Researcher: The target is a VapC family toxin from a type II toxin-antitoxin system of Pseudomonadota: MERFVLDASVALSWLFRDEETPASMAIHAMTDDHRVVVPPHWFAEMANGIRQGERRERCAPGDAPAFLSLLGLLDYELSGLAPFDQFAVLLPLAREHDLTVYDAAYLHCAISQGLPLATFDQQLATAARACNVTIIGDSA

The starting nanobody, numbered sequentially along its chain, is: EVQLVESGGGLVQAGGSLRLSCVASGIDLEYKIMAWYRQPPGNERDWVATIVRKKTALADSVKGRFTVSRDNAKNTLYLQMNSLEPEDTATYYCWDIKNRIWGQGTLVTVSS

Predicted complex (target, then binder):
């Protein structure tokens, strides 16, 4: 089965009414027959994104069961580092590309496994291209 | 201008079946993430099912009894309900997850 690294920003775009784009929906359709590779903190990042959407009235708490059912349809593969490798590997990678450590985790998953990365974050996309990682999604 | 109209509800005996329809206008269901919710009398709305393209998810309480489907040519969402139980009595709504638009619903009453 084909695989790609899925940035939380892309998955959150599937949930909010103001972020629907052809690129967003095309990536969602890829999940029908692709496994999504995510770092372990991805789920907390998603939960936080939903909660922030509620606080900003982009969605309502009653929407959450449908959102969670949508995320439950994905085929996940966790890709993470041993606890101290977070410091030894991700921190230098984040510094090199001026990323958060959370974004560096996506980049590291893509580099280490030779996988394309789906992201709408321009800084992460720029870093990925510098590392010869193929970007899925329109991040010009 | 987006409108969702549910139909197909009614009175049915326990163990029976019903097929609900949700006809959409103002949106194209083919590209939408759609859901069914139900509101039992005197209770909050509960999620029942989600459909996106060919993938579906069902609440545990209805797994094996309900099926959700879509006919893109008719711009219509369906909920097939089999082996109905009195606790399935509720007003059923279809719902566009992103637009957060509700129809008026269709009442299903399951008698014992």
């Amino acid at each position: 089965m084909e695989r790609f690294v899925l940035d939380a920003s892309v998955a959150l775009s599937w949930l909010f009414r103001d972020e629907e784009t052809p690129a967003s929906m095309a990536i969602h359709a890829m999940t029908d027959d692709h496994r999504v590779v995510v770092p372990p903190h991805w789920f907390a990042e998603m939960a936080n994104g939903i909660r922030q959407g509620e606080r900003r009235e982009r969605c309502a708490p009653g929407d959450a069961p449908a959102f969670l059912s949508l995320l439950g349809l994905l085929d996940y593969e966790l890709s993470g580092l041993a606890p101290f490798d977070q410091f030894a590997v991700l921190l230098p990678l984040a510094r090199e590309h001026d990323l958060t450590v959370y974004d560096a985790a996506y980049l590291h998953c893509a580099i280490s496994q030779g996988l394309p990365l789906a992201t709408f974050d321009q800084q992460l996309a720029t870093a990925a291209r510098a590392c010869n990682v193929t970007i899925i999604g329109d991040s010009a | 201008e987006v409108q969702l109209v549910e139909s197909g509800g009614g009175l049915v005996q326990a163990g029976g079946s019903l097929r609900l329809s949700c006809v959409a206008s103002g949106i194209d269901l083919e590209y939408k993430i759609m859901a069914w919710y139900r509101q039992p009398p005197g209770n909050e709305r509960d999620w029942v099912a989600t459909i996106v393209r060919k993938k579906t998810a069902l609440a545990d309480s209805v797994k094996g009894r309900f099926t959700v489907s879509r006919d893109n040519a008719k711009n219509t969402l369906y909920l097939q309900m089999n082996s109905l139980e009195p606790e399935d009595t509720a007003t059923y709504y279809c719902w566009d997850i992103k637009n957060r638009i509700w129809g008026q619903g269709t009442l299903v009453t399951v008698s014992s």

Where do they meet?

Modeller: On a mostly helical face. The target's A66, F67, L70 and L73 offer a hydrophobic patch, with H28 and the acidic E20, D32 and D63 around it. All structures and outcomes here are computed, not measured. Each candidate is compared with its parent, the best design so far.

Researcher: Would V to T at position 52 hurt binding?

Modeller: Yes, it's predicted to hurt. Threonine keeps this CDR2 valine's contacts with the target's H28 and L70, but the binder's neighbouring R53 lets go of H28. A hydroxyl may be unwelcome in this snug spot.

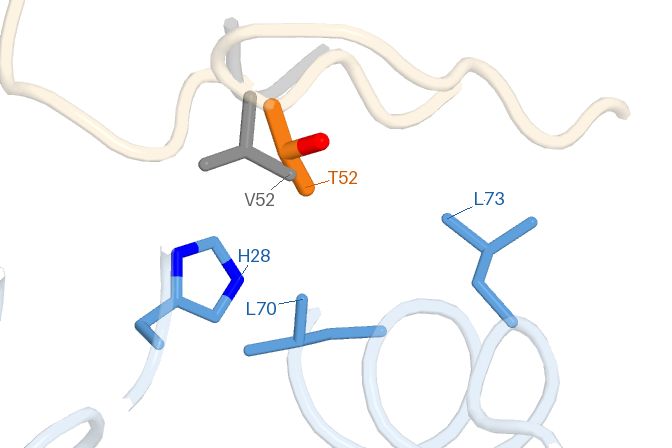
V to T at position 52 near target H28, L70 and L73, with the old side chain gray, the new orange and the target blue. These views use one predicted model apiece and draw its polar contacts as dashes; the discussion ignores those that don't recur across predictions.

Researcher: How does predicted affinity change with T to H at position 50?

Modeller: It falls sharply. This CDR2 threonine hydrogen-bonds to the target's S69, and histidine yields no reliable pose. Its ring may be too bulky.

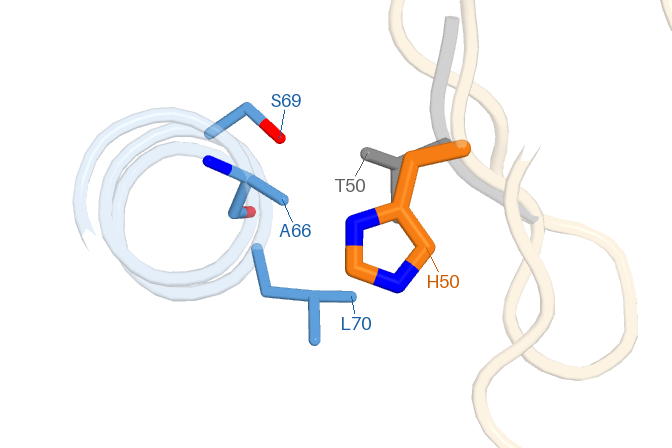
T to H at position 50, near target A66, S69 and L70.

Researcher: Would A to P at position 35, with I to G at position 97, be a step backward?

Modeller: Yes, predicted binding worsens greatly. In CDR3, glycine gives up isoleucine's packing against the target's A66 and F67. In CDR1, proline loses alanine's faint contact with A66 and may strain the backbone. Either could be responsible.

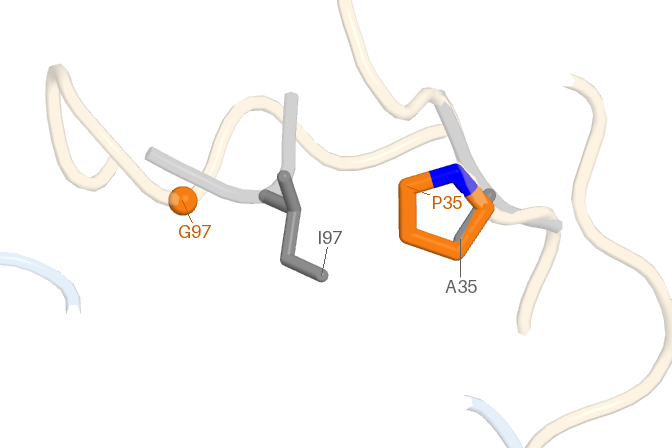
A to P at position 35 and I to G at position 97, with the old binder overlaid on the new pose.

Researcher: Would A to G at position 57 weaken binding?

Modeller: Yes, it's expected to. Removing this CDR2 methyl group loses contact with the target's L73, and the binder's T50 loses its hydrogen bond to S69. Glycine may also loosen the backbone.

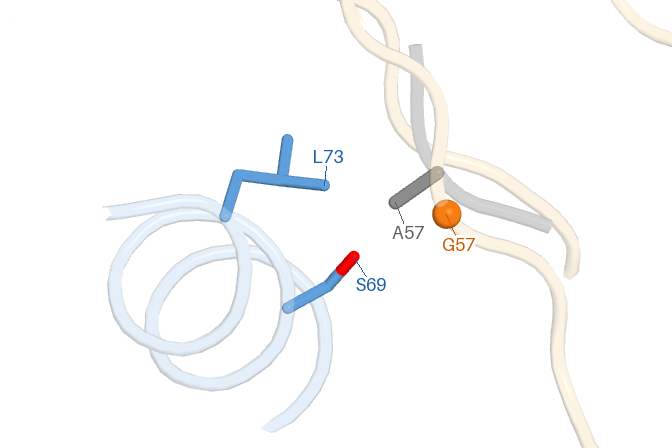
A to G at position 57, near target S69 and L73.

Researcher: Describe the effect of R to Q at position 53.

Modeller: Predicted affinity drops steeply, and no dependable pose emerges. This CDR2 arginine hydrogen-bonds to the target's H28, lies against A29 and forms a salt bridge with D32. Shorter, neutral glutamine probably cannot cover those roles.

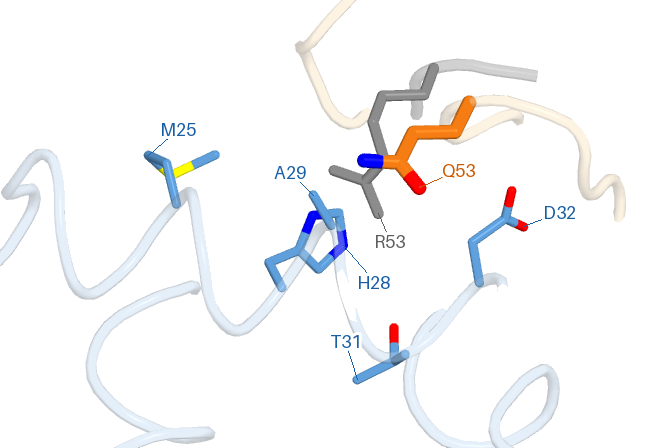
R to Q at position 53, near target H28, A29 and D32.

Researcher: Would K to L at position 98, with R to T at position 100, be a setback?

Modeller: Yes, modelled binding worsens. These CDR3 residues form salt bridges with the target's E20 and D63, respectively. Leucine instead packs around the target's W14 and M25, while threonine hydrogen-bonds to R17. That apparently doesn't repay the lost charge pairing, though neither replacement is isolated.

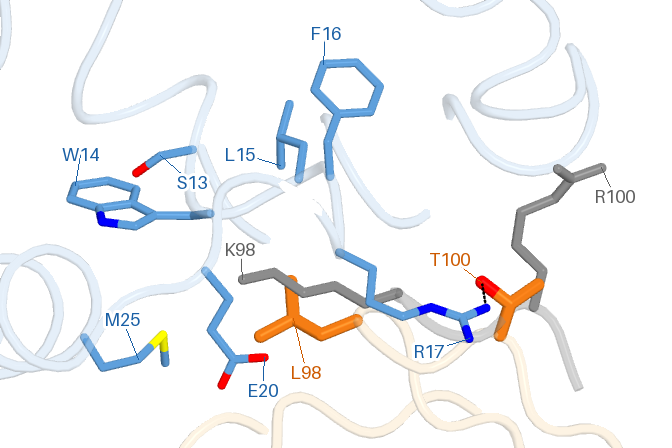
K to L at position 98 and R to T at position 100, near target W14, R17, E20 and M25.

Researcher: Would K to V at position 55 hurt?

Modeller: Yes, badly, in the prediction, with no trustworthy pose. This CDR2 lysine pairs with the target's D32, hydrogen-bonds to T31's backbone and rests on L73. Valine presumably lacks the necessary reach and charge.

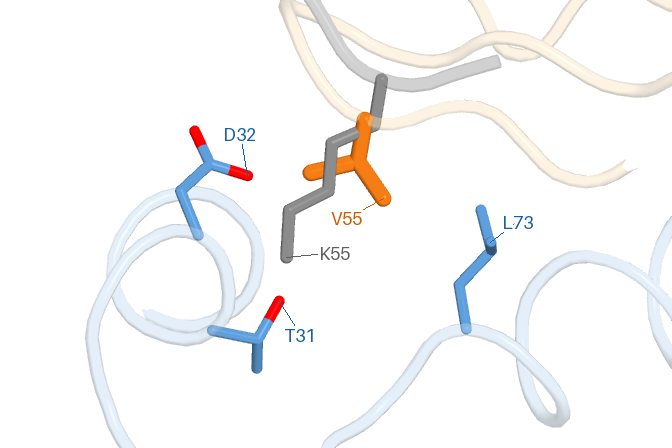
K to V at position 55, near target T31, D32 and L73.

Researcher: What happens with W to M at position 95 and I to L at position 97?

Modeller: Predicted affinity rises, making this candidate the parent. In CDR3, leucine keeps isoleucine's packing on the target's A66 and F67, while methionine gives up tryptophan's contacts with D63 and A66. Some CDR2 contacts disappear too, so the contacts don't explain the gain, and neither replacement can take sole credit.

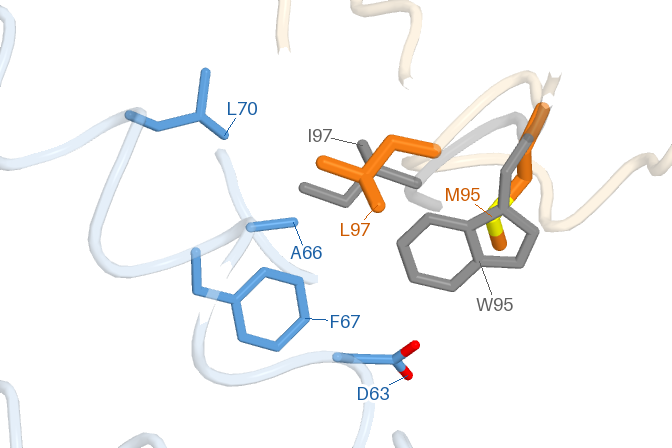
W to M at position 95 and I to L at position 97, near target D63, A66, F67 and L70.

Researcher: Would K to R at position 98, with R to H at position 100, be a step backward?

Modeller: No, the prediction is more like standing still, and the parent stays. The salt bridges to the target's E20 and D63 go, but arginine hydrogen-bonds to S13, E19 and S24, and histidine to D63. Those polar contacts may compensate.

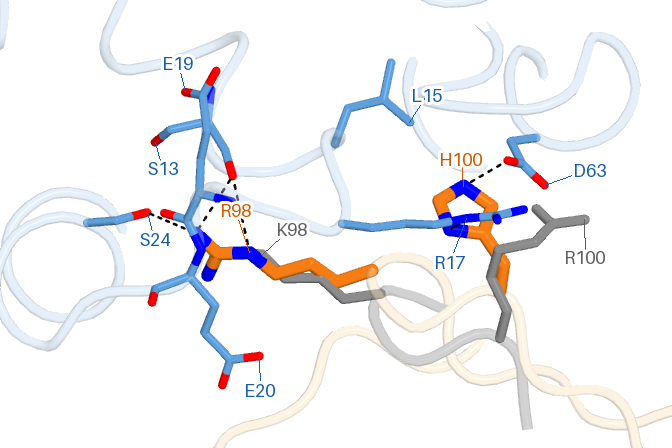
K to R at position 98 and R to H at position 100, near target S13, E19, E20, S24 and D63.

Researcher: Would R to A at position 53, with K to Q at position 98, harm binding?

Modeller: Yes, severe harm is predicted. Alanine still touches the target's D32 but loses that salt bridge and the hold on H28. Glutamine trades the E20 salt bridge for further hydrogen bonds to the target's backbone. The earlier glutamine at 53 makes that position the likelier cause, without clearing 98.

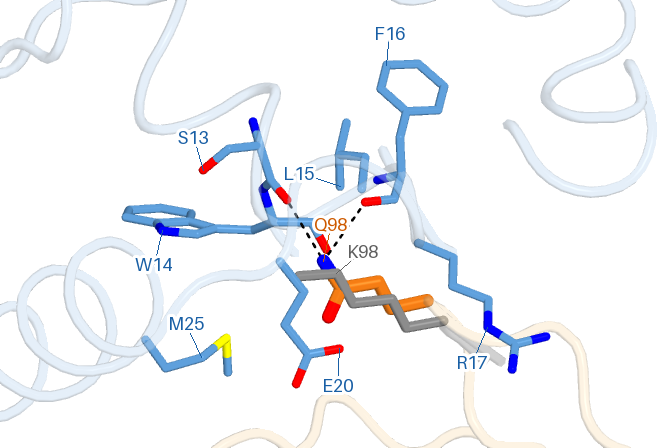
K to Q at position 98, near target S13, W14, F16 and E20.

Researcher: Describe the change from V to Y at position 52.

Modeller: Predicted affinity falls a long way. Valine touches the target's L70 in this parent, whereas tyrosine lies against H28, which the binder's R53 releases. The ring seems to crowd out the arginine.

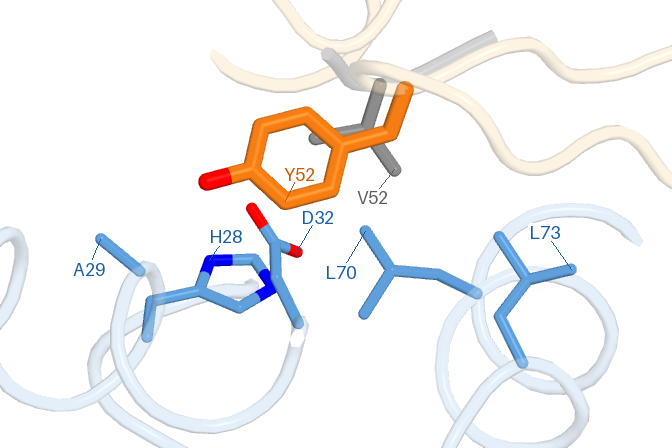
V to Y at position 52, near target H28, D32 and L70.

Researcher: Would T to I at position 50 be a step backward?

Modeller: No, a predicted step forward, and this becomes the parent. Isoleucine gives up the hydrogen bond to the target's S69 but keeps packing on L70. The binder's I33 also reaches the target's M25, and its Y37 hydrogen-bonds to D63. A branched, nonpolar side chain probably suits L70's surroundings better than a hydroxyl or histidine's polar ring.

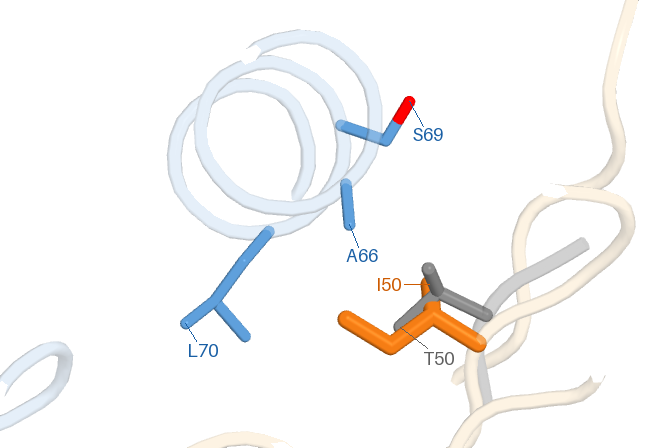
T to I at position 50, near target A66, S69 and L70.

Researcher: On this parent, would V to Y at position 52 hurt?

Modeller: Yes, it's predicted to hurt greatly. Tyrosine adds the target's L70 to valine's contact with H28, but the binder's R53 loses its hydrogen bonds to H28. Crowding again looks likely.

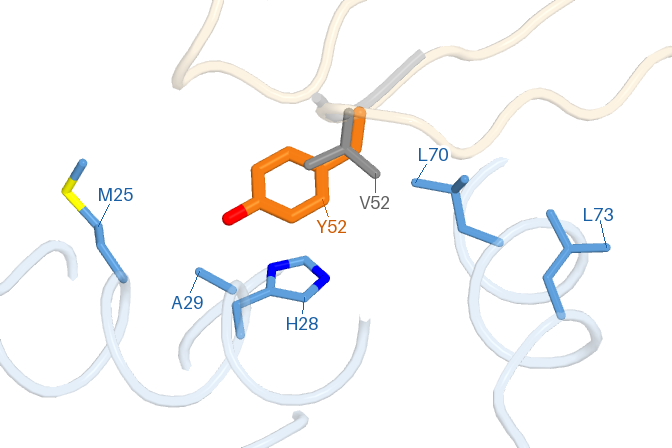
V to Y at position 52, near target M25, H28 and L70.

Researcher: What follows from L to Y at position 58 and M to W at position 95?

Modeller: Predicted affinity falls sharply. Position 58, in CDR2, makes no lasting target contact either way. Tryptophan only brushes the target's D63, while the binder's L97 comes away from A66 and F67. The restored bulk may displace that leucine, though tyrosine could contribute.

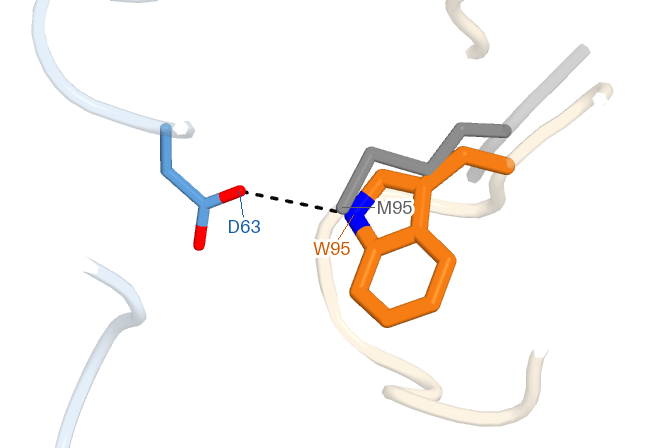
M to W at position 95, near target D63.

Researcher: Would L to I at position 29, with V to Y at position 52, be a setback?

Modeller: Yes, expected binding is far worse. Position 29, in CDR1, has no stable target contact before or after. Tyrosine again lies on the target's H28 and L70 as the binder's R53 loses its hydrogen bonds. Tyrosine alone does similar damage, so this says little about 29.

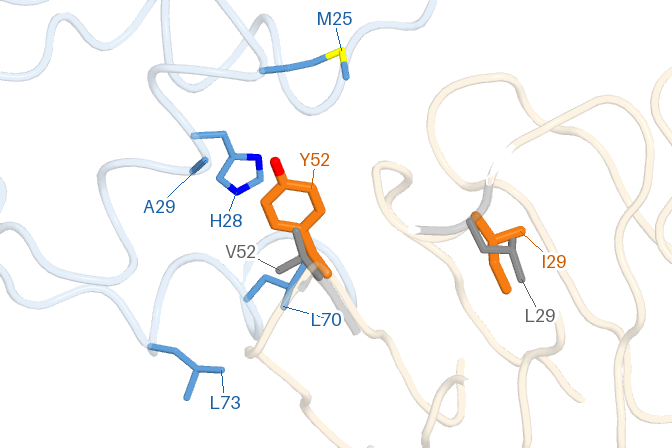
L to I at position 29 and V to Y at position 52, near target H28 and L70.

Researcher: Would T to S at position 56 hurt?

Modeller: No, the prediction shows no real effect, and the parent stays. Either residue at this CDR2 position just grazes the target's L73, so the methyl group probably matters little.

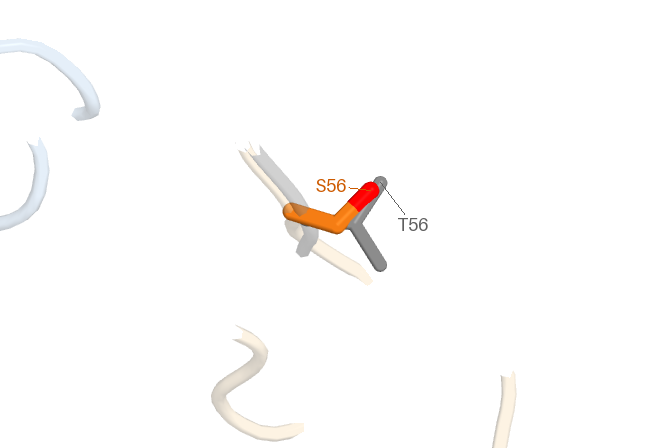
T to S at position 56 of the binder.

Researcher: Describe the effect of I to F at position 33.

Modeller: Predicted affinity drops markedly. This CDR1 isoleucine spans the target's M25 and L70. Phenylalanine keeps both and adds W14 and H28, so its contacts don't explain the drop. The ring may fit awkwardly.

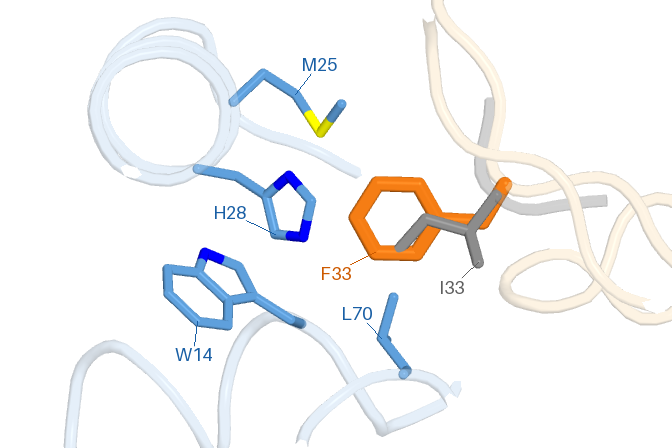
I to F at position 33, near target W14, M25, H28 and L70.

Researcher: Would I to V at position 33 be a step backward?

Modeller: Yes, predicted binding worsens greatly. Valine keeps the target's L70 but falls short of M25, and the binder's V52 and R53 lose contacts with H28. Together with phenylalanine, this suggests a narrow tolerance for size.

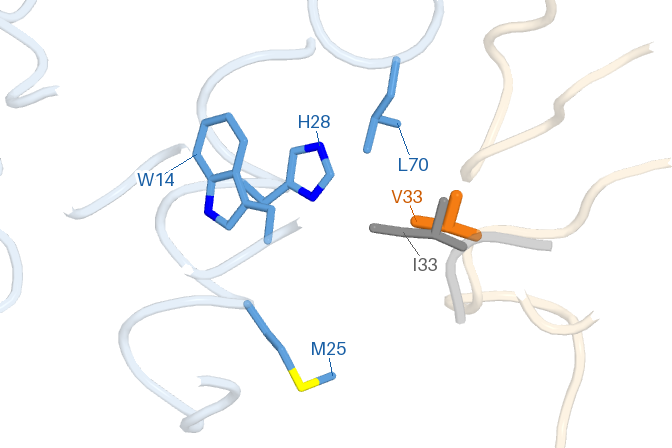
I to V at position 33, near target M25, H28 and L70.

Researcher: Which design comes out best?

Modeller: The one carrying T to I at position 50, W to M at position 95 and I to L at position 97. Its modelled interface is confident, and it is predicted to bind far better than the start: EVQLVESGGGLVQAGGSLRLSCVASGIDLEYKIMAWYRQPPGNERDWVAIIVRKKTALADSVKGRFTVSRDNAKNTLYLQMNSLEPEDTATYYCMDLKNRIWGQGTLVTVSS

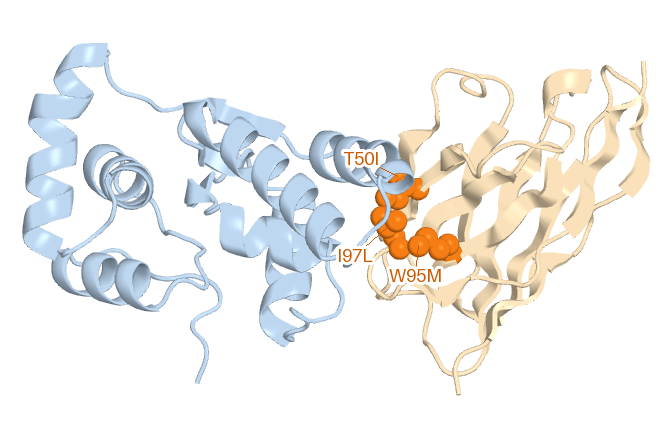
The final complex, with the target pale blue, the binder pale orange and the changed side chains as orange spheres.

Researcher: What does this target want from a binder?

Modeller: The predictions favor a closely fitted aliphatic core: binder I33 and I50 on the target's L70, V52 against H28, and L97 on A66 and F67, accompanied by M95. The framework's W47 and Y37 also touch the target, but neither is varied.

Around that core, they favor long, positive side chains at binder positions 53 and 55, facing the target's D32, with R53 also holding H28. Binder positions 98 and 100 seem more forgiving, accepting either salt bridges or good hydrogen bonding near the target's E20 and D63.

They argue against rings at binder positions 33, 50 and 52, valine at 33, threonine at 52, glycine at 57, and short, neutral residues at 53 or 55. An added contact appears to be a poor trade when it dislodges R53.